# Designing a nanobody against a DUF302 domain-containing protein

How does a binder grip a largely helical surface where small, nonpolar residues lie among glutamates, lysines and arginine? It has to cover the low ground while leaving the surrounding charges either solvated or paired. That is the problem at this site on a DUF302 domain-containing protein from Gammaproteobacteria. All structures and shifts in binding described here come from computation, not experiment.

Target sequence: MIYKKQTAKSVTTAFEAMQAAVKAHGFGVLHTYDFKQTLADKGFPLAHGCIVMEVCNPKQASEVLAMDMALNMALPCRVSIYEQDGTTWIGMVPPTEQLSLISGDERIAEAARGVEAAMKEMIDEAA

Starting nanobody (VHH): EVQLVESGGGVVQPGGSLRLSCVASRIDISDSVMAWYRQTPGNQRDWLATITGRGYADYADSVKGRFTVSRDNAKNTVYLQMNSLRPEDTALYYCRDLWDGYWGQGTLVTVSS

In silico complex, binder last:
Amino acid sequence: MIYKKQTAKSVTTAFEAMQAAVKAHGFGVLHTYDFKQTLADKGFPLAHGCIVMEVCNPKQASEVLAMDMALNMALPCRVSIYEQDGTTWIGMVPPTEQLSLISGDERIAEAARGVEAAMKEMIDEAA
Amino acid sequence: EVQLVESGGGVVQPGGSLRLSCVASRIDISDSVMAWYRQTPGNQRDWLATITGRGYADYADSVKGRFTVSRDNAKNTVYLQMNSLRPEDTALYYCRDLWDGYWGQGTLVTVSS
Repeated sequence: MIYKKQTAKSVTTAFEAMQAAVKAHGFGVLHTYDFKQTLADKGFPLAHGCIVMEVCNPKQASEVLAMDMALNMALPCRVSIYEQDGTTWIGMVPPTEQLSLISGDERIAEAARGVEAAMKEMIDEAA
Repeated sequence: EVQLVESGGGVVQPGGSLRLSCVASRIDISDSVMAWYRQTPGNQRDWLATITGRGYADYADSVKGRFTVSRDNAKNTVYLQMNSLRPEDTALYYCRDLWDGYWGQGTLVTVSS
């Protein structure tokens, strides 16, 4: 259900490594959420670091949306970097699992497998 | 014209091994994510394995531990090493370029006693 790897890096350092891995694989980071900072700014402290990245391969996104526009509701791919119980994790809900919630079309699953393999490799490299 | 050509299929006994090759022409697959599928008559193609350009590999549960995907980018080729073959592995085996969407023509593997 969840793909995750632990790392000895801090959240900040793992985030920097993940940004580099995304770029090295020809993907882009569309947006980043720093939940700890955002909640603190709104008066709700969070003790643990948590950064979420929205990651996209534009060609693959274009191809799946051409098959079914409803898939936009599961795009772009999200990768999380967070602390839990003294451990830093990098993880995601795999794209094949997320897109299957919207469509059972095997062509969509096939497109998602390529993205998923690349993202697992990025996570492994950054960890 | 872009082509993916599988080879190495044949007839083997249960427990045997085969090594399949997929050679690409008129497209460089070095940076592409490549996959192996198989198909029995009347059924959809089943995903078996995926390999990234940099060598990260992932497998379907049905073949994990028995099959190994690899690549030689200098030869523009992807391989599937199939060990401990079973009668249910009998199928037409295809490679695919997942980034560019190309399929090969397939190579037949028959496992029979």

Numbering is sequential along each chain and follows no antibody scheme. Target residues are labelled as such, and all others belong to the binder. Each round is compared with the reference, the best design up to that point.

## Round 1

V to D at position 33 and Y to N at position 56 give a poorer predicted binder. In the reference, V33 rests against target G114, and Y56 against target K120 and E121. The variant has no reliable placement. Loss of nonpolar contact is a plausible cause, but the two changes cannot be separated.

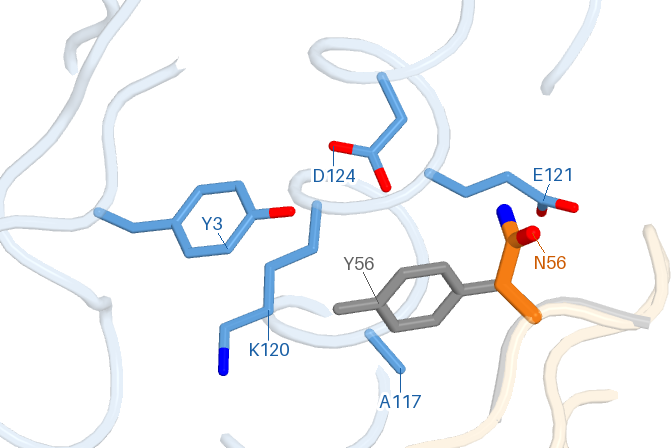
Y to N at position 56, overlaid on the reference pose near target K120 and E121, with the old side chain gray, the new one orange and target residues blue. These views use one predicted model apiece and draw its polar contacts as dashes; the text counts only contacts that most of the models share.

## Round 2

With G to Y at position 53, predicted binding is weaker. G53, in CDR2, has no consistent contact with the target, and the variant cannot be placed with confidence, so contacts do not explain the result.

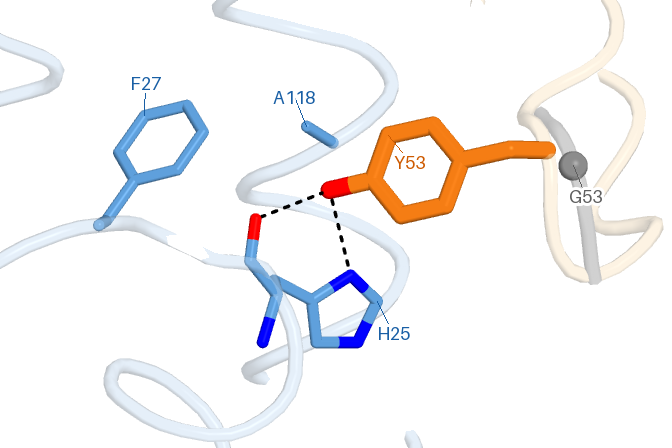
G to Y at position 53, with target H25, F27 and A118.

## Round 3

D to E at position 58 and L to V at position 98 are expected to enhance affinity greatly. Like the aspartate, E58 forms a salt bridge with target K120 and sits near the like charge of target E116. In CDR3, L98 lies against target R113 and G114, whereas V98 meets target E110. Framework Y37 gains hydrogen bonds to target E110 and R113, and R54 gains contact with target H25.

The smaller valine may let the surfaces settle together, although neither change is tested alone. Both enter the reference.

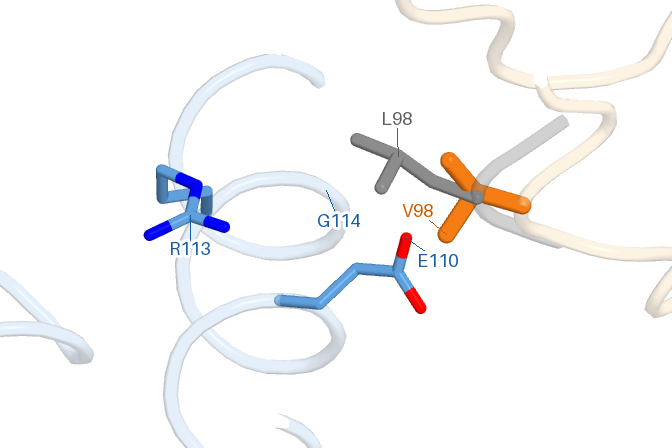
L to V at position 98, with target E110, R113 and G114.

## Round 4

G to Y at position 53, made on the new reference, sends computed binding sharply down. Where glycine has no steady partner, tyrosine touches target H25 and hydrogen-bonds to its side chain and backbone. However, the backbone hydrogen bond between Y56 and target E121 disappears, and E58 moves away from target E116. This suggests that fitting the ring shifts CDR2 at a cost the new contacts cannot repay.

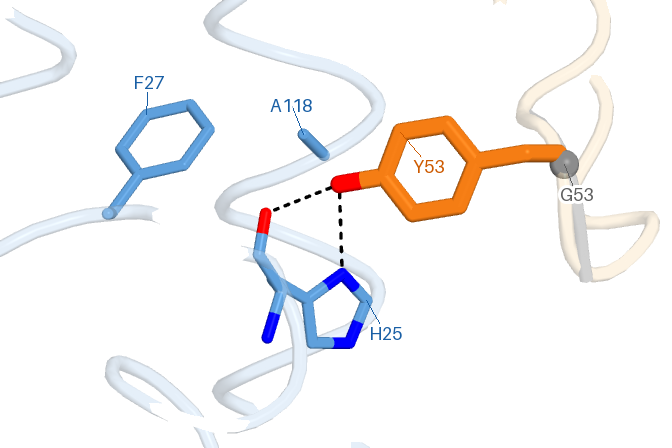
G to Y at position 53, beside target H25, F27 and A118.

## Round 5

Y to I at position 56 makes a far poorer predicted binder. Y56 lies across target A117, K120 and E121, with a backbone hydrogen bond to the last. No dependable pose emerges with isoleucine, whose short, branched side chain probably cannot cover the helix as a flat ring does.

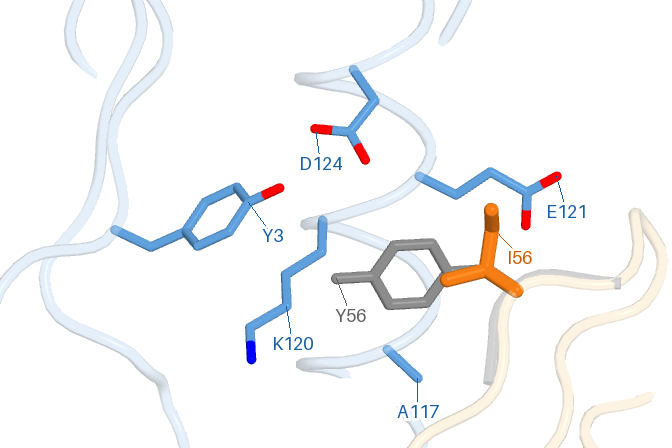
Y to I at position 56, with target A117, K120 and E121.

## Round 6

T to A at position 52 is predicted to improve binding. Threonine touches target A117 and hydrogen-bonds to target E121. Alanine gives up that bond but touches both residues, while R54 and G55 gain backbone hydrogen bonds with target E121. A smaller side chain seems to let the loop close around the glutamate. A52 is carried forward.

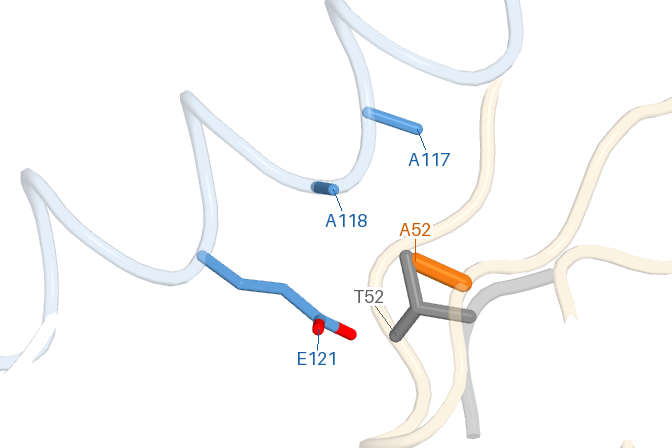
T to A at position 52, with target A117, A118 and E121.

## Round 7

After R to N at position 54 and W to I at position 99, predicted binding is much weaker. In the reference, R54 forms a salt bridge with target E125 and contacts target A24, H25 and E121. W99 nestles against target F27, Q60, G114 and V115. The variant has no trustworthy pose, and losing either the charge or the large ring could be responsible.

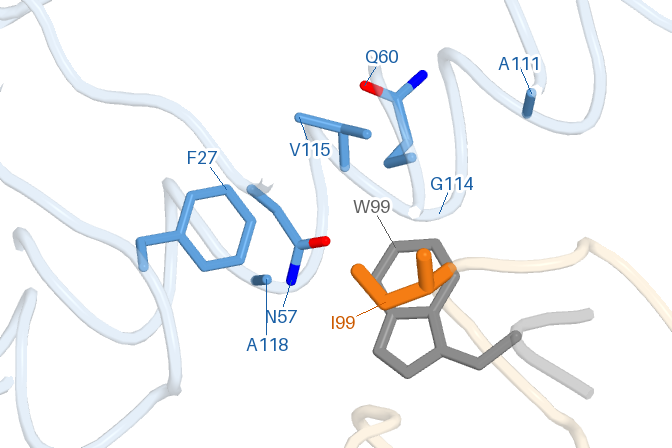
W to I at position 99, with target F27, Q60, G114 and V115.

## Round 8

W to Q at position 99 is expected to reduce affinity. Tryptophan's broad contact and its backbone hydrogen bond with target K59 give way to a glancing touch on target K59 and Q60. E58 also returns near target E116. Glutamine appears too slim and polar to cover the patch around target F27 and V115.

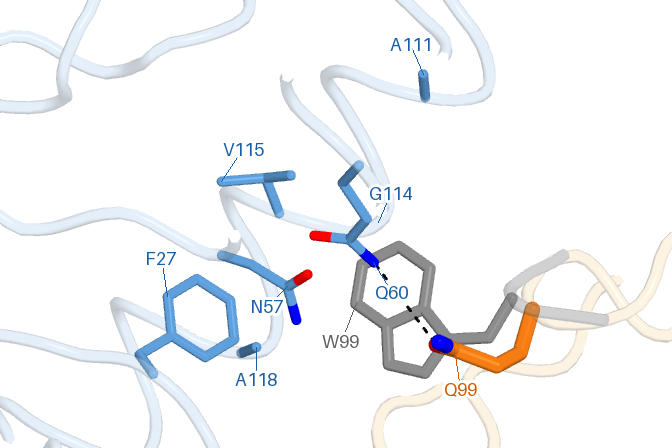
W to Q at position 99, with target F27, Q60 and V115.

## Round 9

With E to W at position 58, computed binding goes down. The salt bridge to target K120 is traded for contact with target T96, R113 and E116, and Y56 gains a hydrogen bond to target K120. In these charged surroundings, the ion pair seems worth more than added bulk.

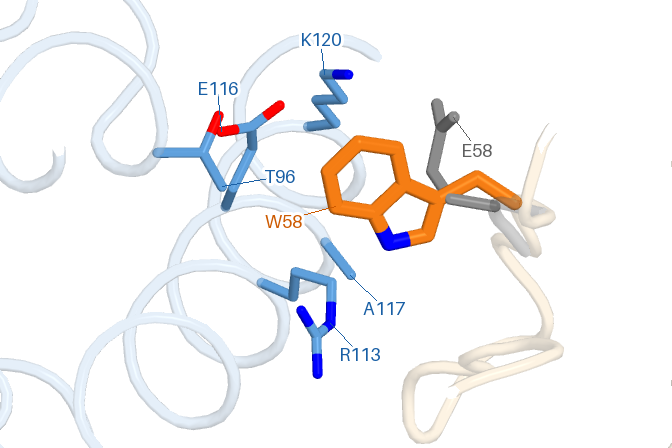
E to W at position 58, with target T96, R113, E116 and K120.

## Round 10

A to Y at position 52 is predicted to impair binding severely. Alanine fits against target A117 and E121, and the tyrosine variant finds no convincing placement. There is probably no room for a ring between loop and helix.

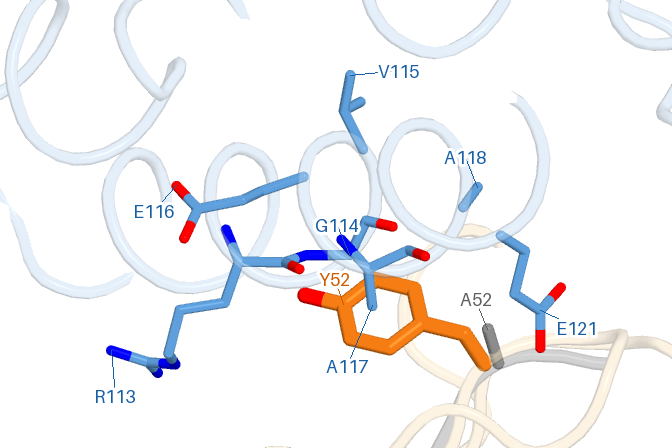
A to Y at position 52, overlaid on the reference pose near target A117, A118 and E121.

## Round 11

V to K at position 98 yields a much poorer predicted binder. V98 touches target E110, so a positive charge might look attractive, but the variant's pose is uncertain. R96 already pairs with that glutamate in the starting design, and a long lysine may only add crowding and repulsion.

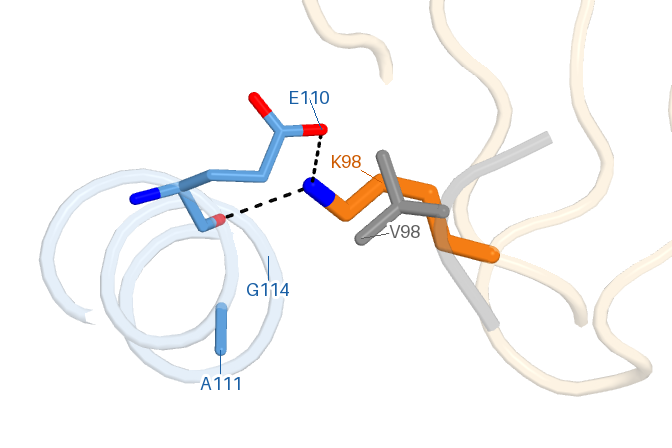
V to K at position 98, with target E110, A111 and G114.

## Round 12

A to V at position 52 and Y to F at position 56 make predicted binding far weaker. V52 keeps alanine's contacts and adds target A118, F56 retains those of tyrosine, and E58 again approaches target E116. These modest differences do little to explain so large a drop. Extra bulk at 52, the missing hydroxyl at 56, or both may matter.

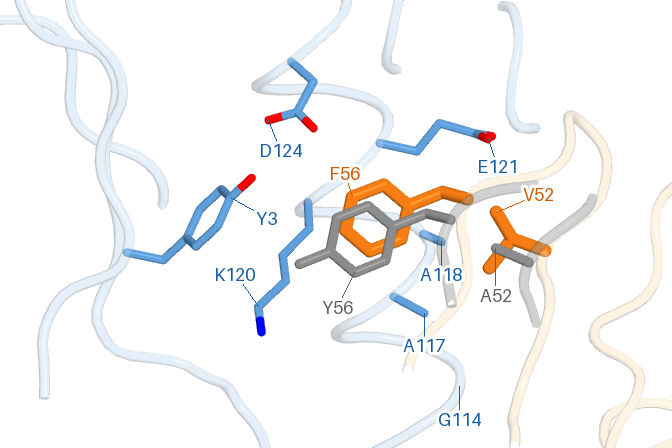
A to V at position 52 and Y to F at position 56, with target A117, A118, K120 and E121.

## Round 13

With G to Y at position 53, computed binding goes up. Glycine only grazes target E121. Tyrosine leans on target H25, hydrogen-bonds to that residue's backbone and makes a backbone hydrogen bond with target E121, though R54 no longer rests against that glutamate.

The background differs from round 4 only in having alanine instead of threonine at position 52. The smaller neighbour may let the loop accept the ring while keeping the bond between Y56 and target E121. Y53 joins the reference.

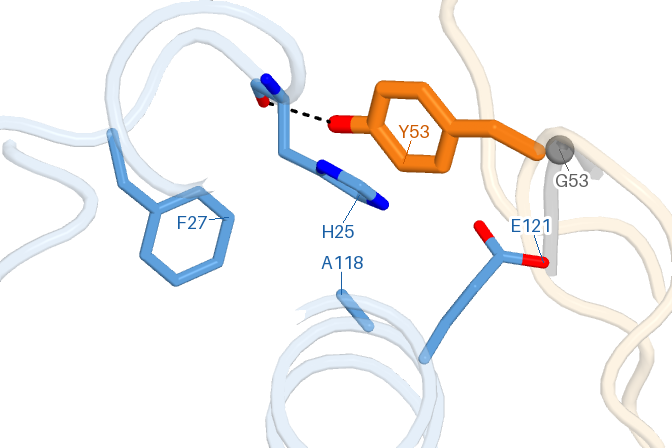
G to Y at position 53, with target H25, F27, A118 and E121.

## Round 14

A to P at position 52 and R to L at position 54 are expected to reduce affinity greatly. In the reference, A52 touches target A117 and E121, while R54 bonds with target H25, E121 and E125. The variant cannot be positioned reliably. Proline may distort the loop, and leucine cannot replace arginine's polar side-chain bonds, but their shares of the loss are unknown.

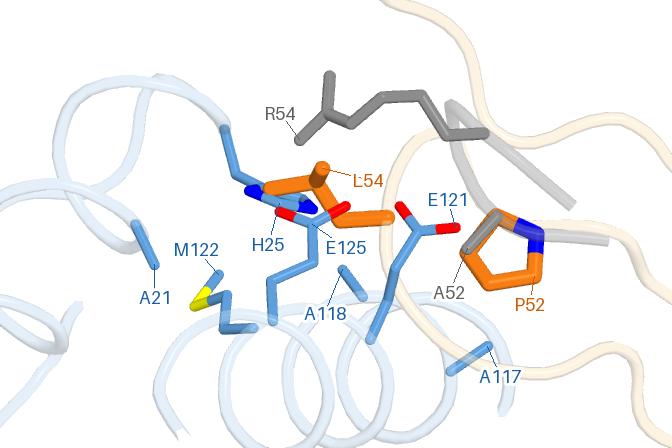
A to P at position 52 and R to L at position 54, overlaid on the reference pose near target H25, A117, E121 and E125.

## Round 15

Y to K at position 53 and W to Y at position 99 are predicted to impair binding. K53 still contacts target H25 and E121, but hydrogen-bonds to the backbone of target A24 instead of target H25. R54 loses its bond to target H25 and settles against target E121. Y99 keeps contact with target K59 and Q60 but loses target F27, G114 and V115. That lost coverage echoes round 8, though either change could contribute.

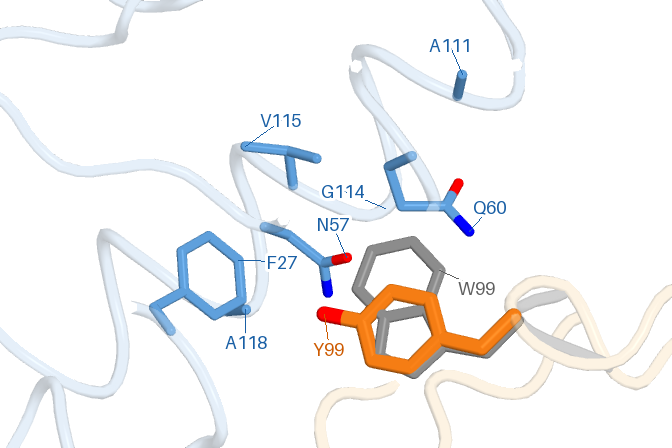
W to Y at position 99, with target F27, Q60, G114 and V115.

## Round 16

R to D at position 54 leaves predicted binding much weaker. Arginine hydrogen-bonds to target H25 and forms a salt bridge with target E125. The variant has no well-defined pose, plausibly because it brings a negative charge toward target E121 and E125.

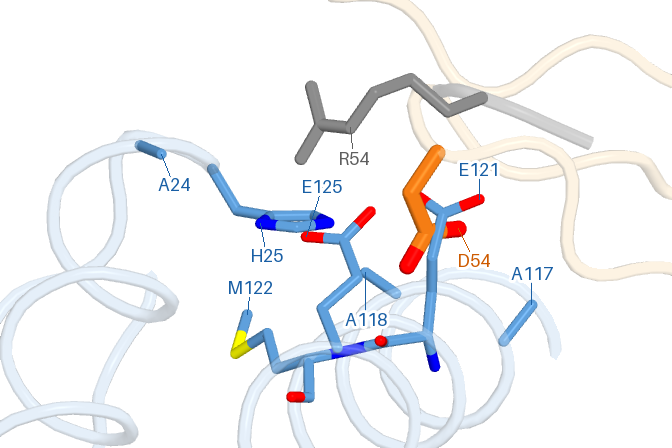
R to D at position 54, overlaid on the reference pose near target H25, E121 and E125.

## The final design

The best design is the reference from round 13. It carries T to A at position 52, G to Y at position 53, D to E at position 58 and L to V at position 98. Its predicted binding is far stronger than that of the starting nanobody, and its interface is modelled with confidence.

Final sequence: EVQLVESGGGVVQPGGSLRLSCVASRIDISDSVMAWYRQTPGNQRDWLATIAYRGYAEYADSVKGRFTVSRDNAKNTVYLQMNSLRPEDTALYYCRDVWDGYWGQGTLVTVSS

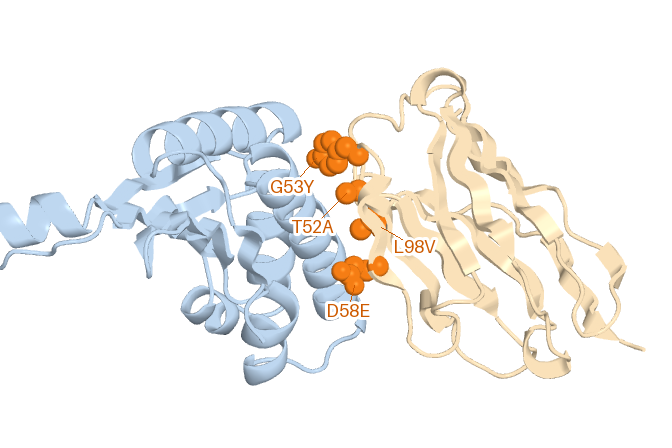
The final complex, with the target pale blue, the binder pale orange and side chains that differ from the start as orange spheres.

## What this target wants from a binder

The predictions favor a CDR2 that fits closely around target E121, with backbone hydrogen bonds involving positions 53 to 56. This goes with a small alanine at 52, a positive arginine at 54 facing target E125, and tyrosine at 56 lying along the helix. Tyrosine at 53 reaches target H25, but is favored only once position 52 is alanine. At 58, an acid paired with target K120 is preferred to a large aromatic.

In CDR3, the predictions favor tryptophan at 99 to cover target F27, G114 and V115. A compact valine at 98, introduced together with E58, sits against target E110, which also pairs with R96. Y37 hydrogen-bonds to target E110 and R113, W47 touches target R113, and V33 covers target G114, though none of these three is varied alone.

The predictions argue against bulk at 52, a negative charge at 54, lysine at 98, and removing the rings at 56 or 99. They also caution against judging a side chain by its own contacts alone, since it can gain several while disturbing those of its neighbours.